Review of a minibinder against the molybdopterin synthase sulfur carrier subunit

The binder covers a surface made of strands, neighbouring loops and the C-terminal tail of the molybdopterin synthase sulfur carrier subunit from Pirellulaceae. The strands present nonpolar side chains, and a loop beside them carries polar ones, including a glutamate and a tyrosine. All structures and effects on binding described here come from computational prediction, not from experiment.

Target sequence: MNVRVKLFALTQDLAGTDEVSLELAAPVTIAAIRTSLAEAVPALRPILSSCAFAVDNEYATNATEITGPAEIACLPPVSGG

Starting binder, 80 residues: SPLALPYEELAEFVEQLIRNIPKSDLATVKVRLNIAERTIEKGVREVEENPEDEELRRAVDLLIELFEEAQIALEAVEAQ

Backbone model:
Amino acid sequence: MNVRVKLFALTQDLAGTDEVSLELAAPVTIAAIRTSLAEAVPALRPILSSCAFAVDNEYATNATEITGPAEIACLPPVSGG
Amino acid sequence: SPLALPYEELAEFVEQLIRNIPKSDLATVKVRLNIAERTIEKGVREVEENPEDEELRRAVDLLIELFEEAQIALEAVEAQ
């Protein structure tokens, strides 16, 4: 499954892009996306555990599954700025 | 209740947000609050569909209260 992750603010700055495409094997969870994103963009690795994720503009937990087309956002920590 | 967990987790993040608004990038705060608002809309529907789930109702009610507090804190900073 191919997923696209939108990046914002600090995550956009560190990655040098506003979007990252990832290829993942089912089942696709936010936890798996977090891991794959760290591998694809090593610059994000130090902050990814503190990033929040949203799916279709709704807050997502690590256990949230991606079962079809969705907008996925990775938001940097607010205290990290 | 497994239905309550996302709302309990988000409530913790909104509580942290409230404490850090003075030190935070306001555009990032607004994006996070927009996502919280939409998640609350989903939570209200889930409470309506599961009226017997008191843990879910409490988690969503708390999240709403914290969201309103965060909005007030943001407005106070923007008014300066």

Two binder helices lie across this surface. Helix 1 reaches from target Y59 and T61 to V78 in the tail, while helix 2 meets target A54, the N57 to Y59 loop, L75, P76 and V78. Each design is made from the current lead and compared with it, beginning with the starting binder.

E8I replaces a helix 1 glutamate that has no stable contact with the target. With this substitution, the predicted association deteriorates. The variant cannot be placed reliably on the target, and no lost contact explains why.

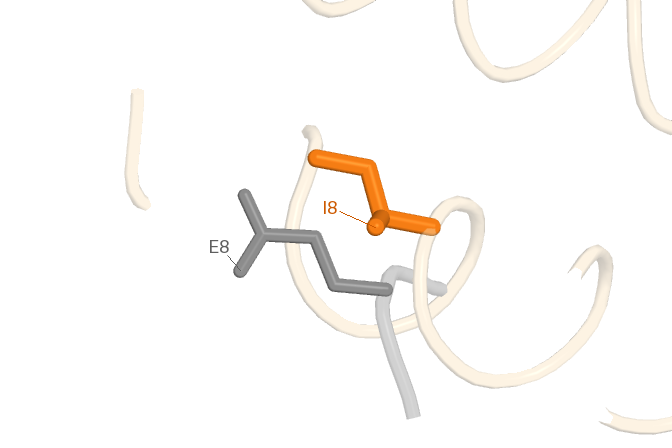
E8I, with no target residue near enough to draw; close-ups show the old side chain in gray, the new one in orange and target residues in blue. Throughout, dashed lines are the polar contacts of just the one model drawn; the text counts only contacts that most of the models share.

R38L changes a helix 2 arginine that rests against target N57. For predicted binding, it is detrimental. No dependable complex emerges, perhaps because leucine is a shorter and wholly nonpolar partner for the asparagine amide.

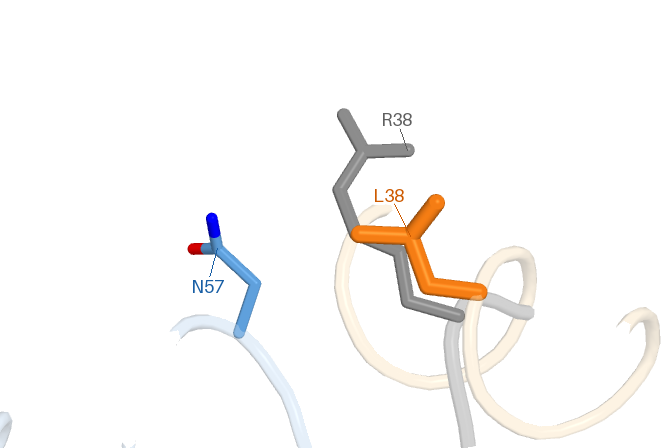
R38L on the binder, beside target N57.

E9R reverses the charge of a helix 1 residue that only grazes target T61. Next to the current lead, this variant is predicted to bind worse. Its position on the target is uncertain, and so slight an original contact offers little explanation.

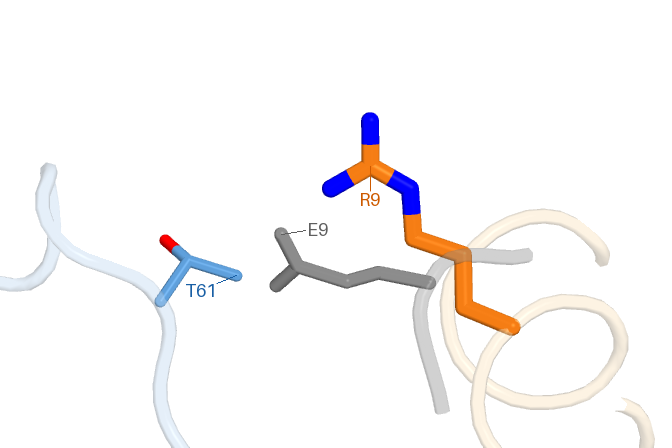
E9R on the binder, with target T61.

R45K keeps the positive charge of a helix 2 residue in marginal contact with target E58. Modelled with the target, the variant appears to be a weaker binder. It has no well-defined binding mode, a result the contacts do not account for.

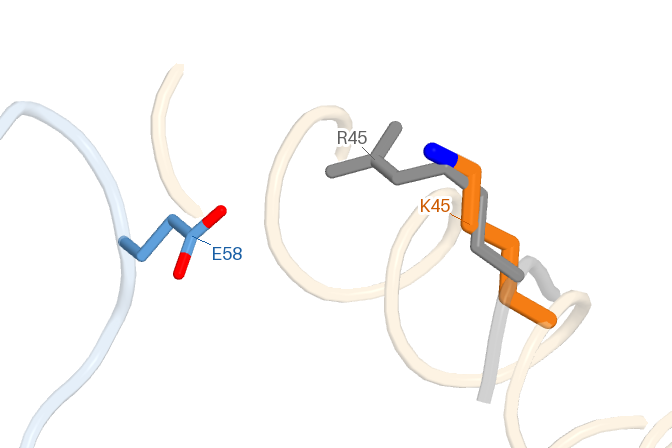
R45K on the binder, with target E58.

P6Y puts a large aromatic residue early in helix 1, where proline sits against target T61. Predicted binding worsens. The modelled complex is unreliable; possibly this spot suits the compact proline ring better than a long side chain.

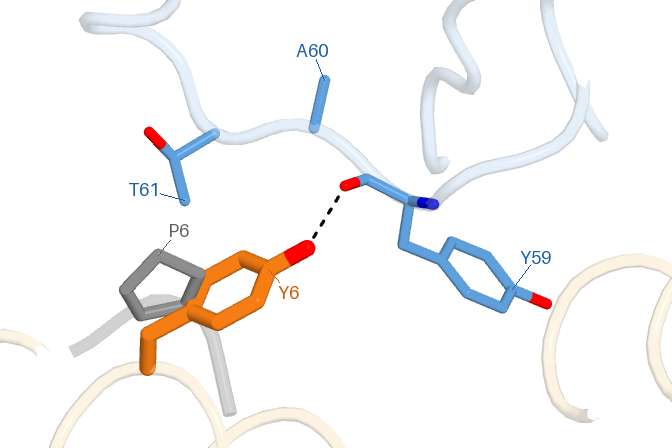
P6Y on the binder, with target Y59, A60 and T61.

T39W replaces a helix 2 threonine that lies against target Y59 and hydrogen bonds to its backbone. Carrying T39W, the binder is expected to attach less firmly. No trustworthy arrangement is found. Tryptophan lacks the hydroxyl and is probably too bulky to sit so near the target backbone.

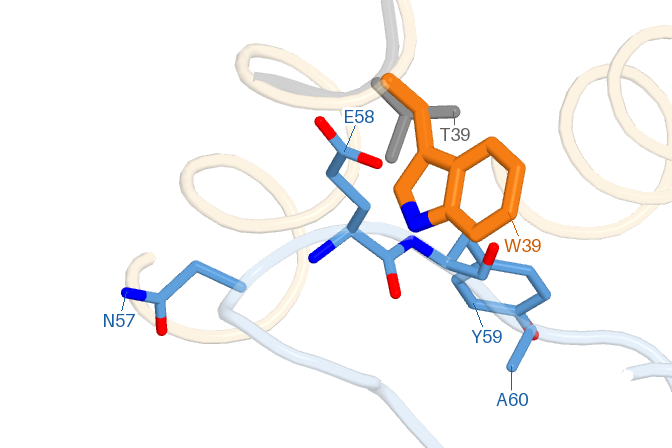
T39W laid onto the pose of the current lead, with target N57, E58, Y59 and A60.

K42P removes a helix 2 lysine that lies along target E58 and forms a salt bridge with it. In the prediction, association with the target deteriorates. The placement is again doubtful. Proline cannot pair with the glutamate and tends to disrupt a helix, and either could be responsible. The starting binder remains the current lead.

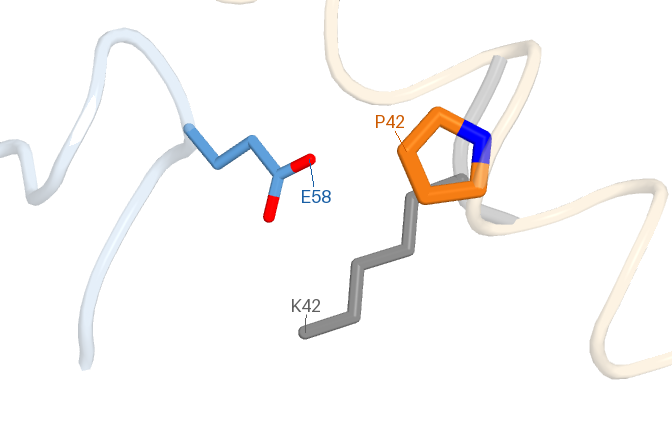
K42P superimposed on the pose of the current lead, with target E58.

R32M changes a helix 2 arginine that hydrogen bonds to the backbone of target P76 and touches V78. For predicted binding, it is strongly beneficial, and this design becomes the current lead. M32 settles against target L75. Binder V31 now reaches L75 too, and binder F13 gains contact with target S50 and C51. This largely nonpolar patch probably accepts a hydrophobic side chain more readily than a partly buried charge, even at the cost of a hydrogen bond.

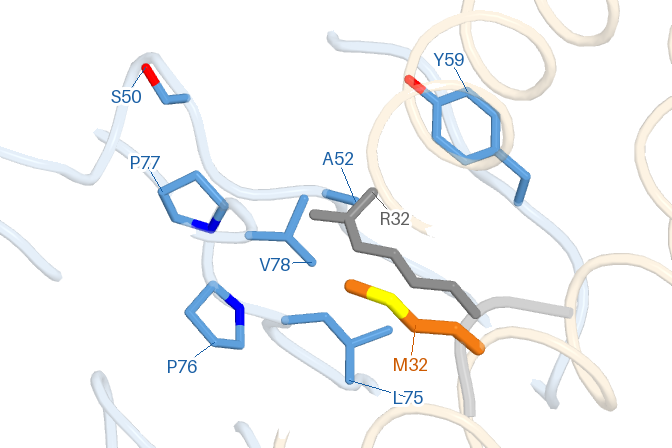
R32M on the binder, with target residues including L75, P76 and V78.

F13N puts a small amide in place of the helix 1 ring that covers target S50, C51 and A52. Compared with the current lead, the variant is predicted to bind about equally well, and it is not kept. N13 only brushes target A52 and Y59, but binder N20 gains hydrogen bonds to the backbone of target V78 and G80. These may offset the lost packing.

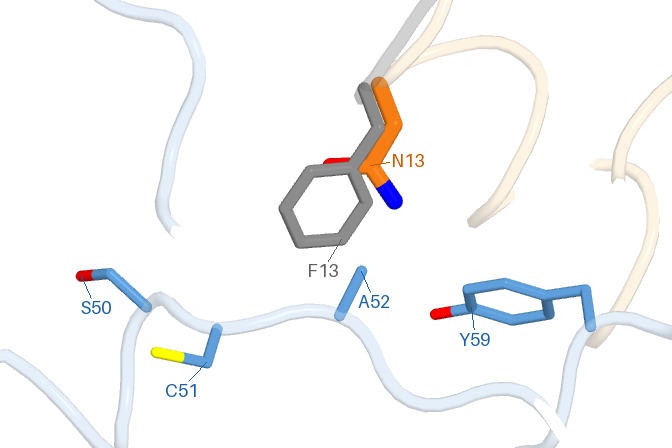
F13N on the binder, with target S50, C51, A52 and Y59.

P6A trims the proline that meets target T61 to an alanine. In the modelled complex, this variant looks like a much weaker binder, so proline stays. A6 hardly reaches T61, and binder F13 loses contact with target S50. Since both a larger and a smaller residue fare worse, the particular shape of proline, or its rigidity at the start of the helix, may help position helix 1.

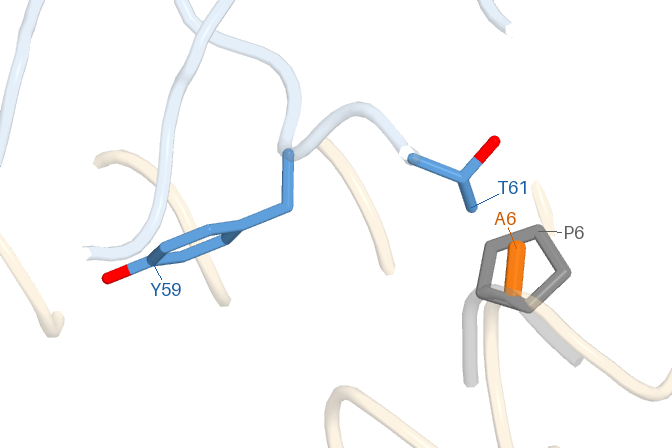
P6A on the binder, with target Y59 and T61.

F13Y adds a hydroxyl to the ring lying on target S50, C51 and A52. Predicted binding improves, making R32M/F13Y the current lead. Y13 contacts target A52 and V78 and hydrogen bonds to the backbone of P76. Binder Q16 gains target V78 and binder M32 gains P76 and V78, while binder V31 loses L75. Tyrosine may help by combining a ring for the nonpolar surface with a polar group suited to the exposed backbone nearby.

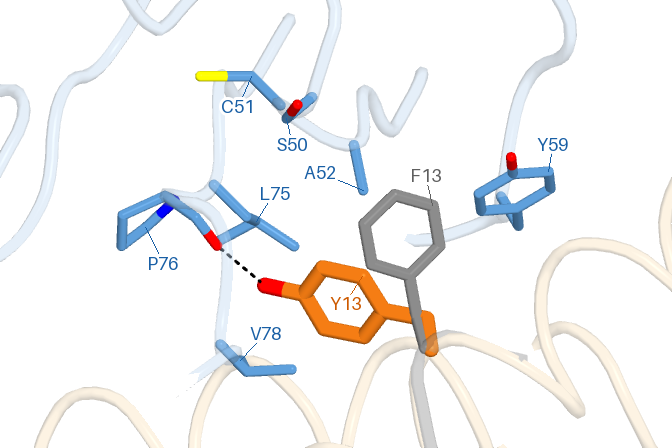
F13Y on the binder, with target residues including A52, P76 and V78.

M32V shortens the side chain that now spans target L75, P76 and V78. With valine here, the binder is expected to attach about as firmly, and the current lead is unchanged. V32 touches only L75, which suggests that nonpolar contact with this leucine is the main job of the position.

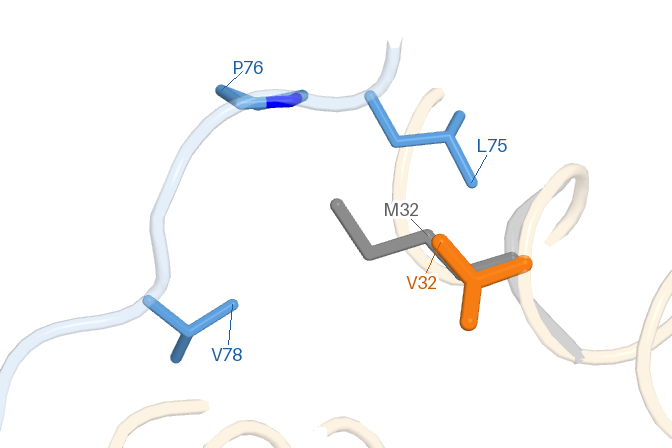
M32V on the binder, with target L75, P76 and V78.

Y13H gives a smaller ring to the residue that contacts target A52 and V78 and bonds to the P76 backbone. The computed association seems to hold, and tyrosine is retained. H13 lies against target A52 and Y59, without the hydrogen bond. Binder V31 regains target L75, while binder Q16, T28 and M32 lose target V78, A9 and P76, respectively. The bond to P76 thus appears dispensable, and another polar ring can apparently serve through different contacts.

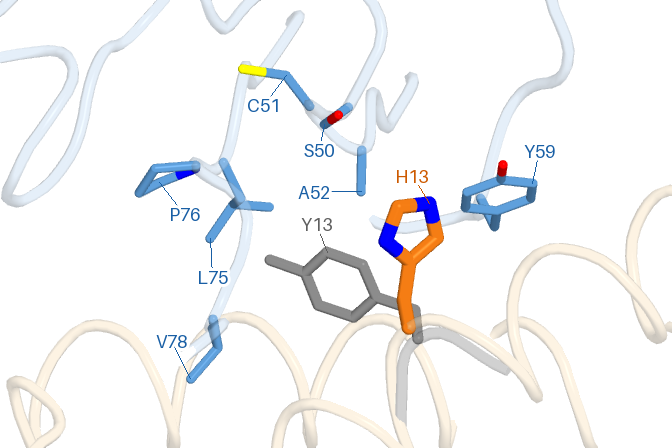
Y13H on the binder, with target residues including A52, Y59, P76 and V78.

L17V shrinks a helix 1 leucine that leans on target V78. For predicted binding it is neutral, and it is not carried forward. V17 still reaches V78. Binder T28 shifts from target A9 to F8, and binder M32 loses target P76 and V78. A smaller hydrophobic residue seems sufficient here.

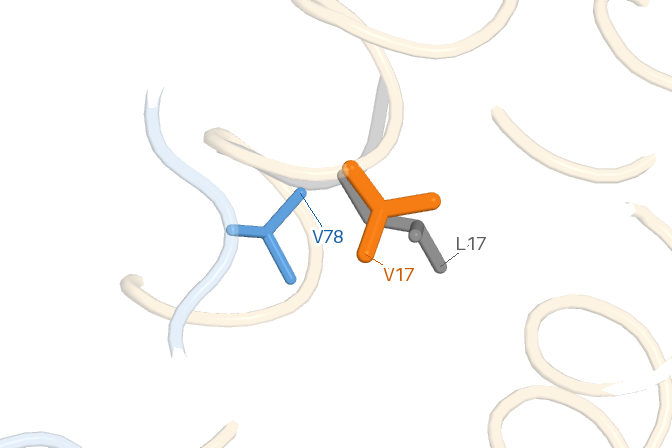
L17V on the binder, with target V78.

L10E introduces a charge where a helix 1 leucine lies against target Y59. Set beside the current lead, this variant is predicted to bind far worse, and leucine stays. No credible bound arrangement is obtained. A likely reason is that glutamate gives up hydrophobic packing on the tyrosine and brings a carboxylate that is costly to shield from water.

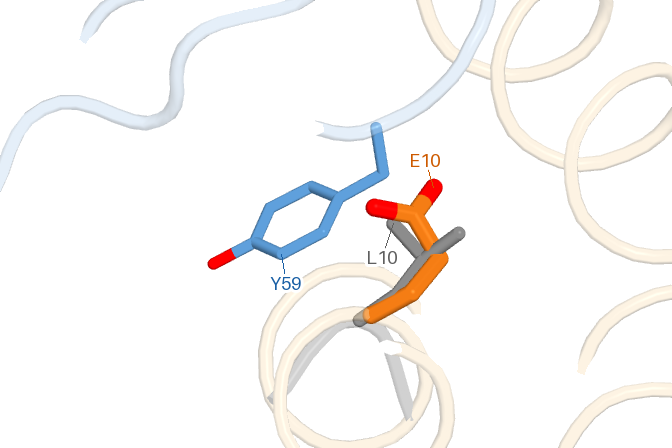
L10E laid onto the pose of the current lead, with target Y59.

M32I places a branched side chain where methionine touches target L75, P76 and V78. Modelled in complex with the target, the variant appears to be a stronger binder, and it becomes the current lead. I32 contacts only L75, just as valine does, so the contacts alone do not explain the gain. Isoleucine is less flexible than methionine and larger than valine, and that combination may fit the leucine more snugly.

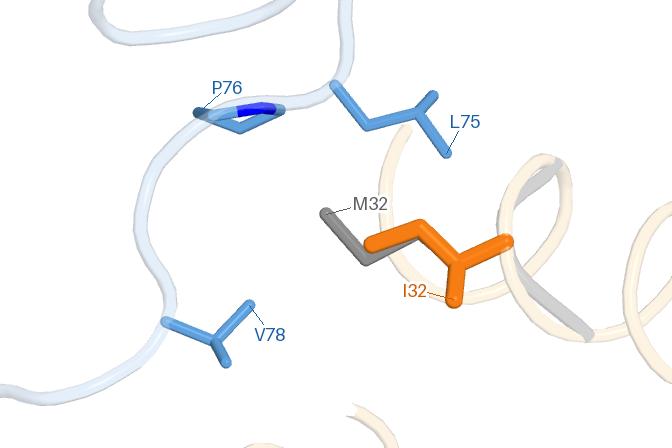
M32I on the binder, with target L75, P76 and V78.

The best design overall is F13Y/R32I relative to the starting binder. It is predicted to bind far better than the start, and its interface is modelled with confidence.

Final sequence: SPLALPYEELAEYVEQLIRNIPKSDLATVKVILNIAERTIEKGVREVEENPEDEELRRAVDLLIELFEEAQIALEAVEAQ

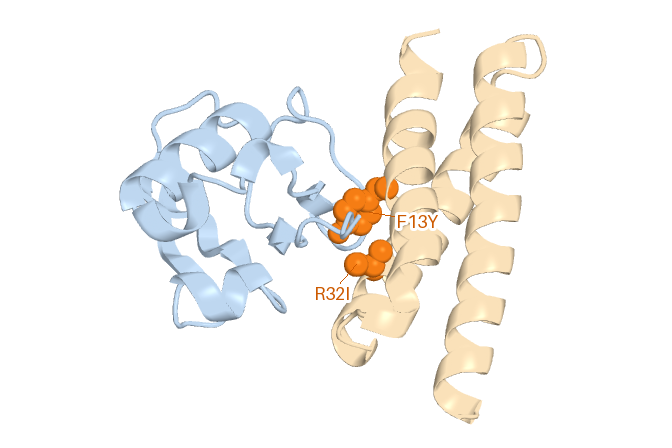
The whole final complex, with the target in pale blue, the binder in pale orange and the side chains of F13Y/R32I as orange spheres.

The predictions favor a hydrophobic residue at binder position 32, facing target L75. Isoleucine does best, methionine and valine are comparable, and the original arginine is the residue to avoid. At binder position 13, over target A52, they favor a ring with a polar group: tyrosine improves on phenylalanine, and histidine does about as well as tyrosine. Binder position 17 accepts either leucine or valine against target V78.

Along the target loop from N57 to T61, the predictions favor keeping the original binder residues. P6 and L10 matter most clearly, with large predicted losses for alanine at the former and glutamate at the latter. On helix 2, the preferred residues are R38 beside target N57, the small hydroxyl-bearing T39 at the Y59 backbone, and K42 beside E58, although each is compared with only one alternative, in the starting binder. Binder I35, over target A54 and L75, and binder T28 and V31, at target F8, also carry the final interface, as does the bond from binder N20 to the V78 backbone, but these positions are untested. The predictions argue against charge on the nonpolar contacts, bulky rings at binder positions 6 and 39, and proline within helix 2. They also favor leaving binder E8, E9 and R45 alone: all look peripheral at the start, yet the substitution tried at each weakens predicted binding, and E9 hydrogen bonds to target Y59 in the final complex.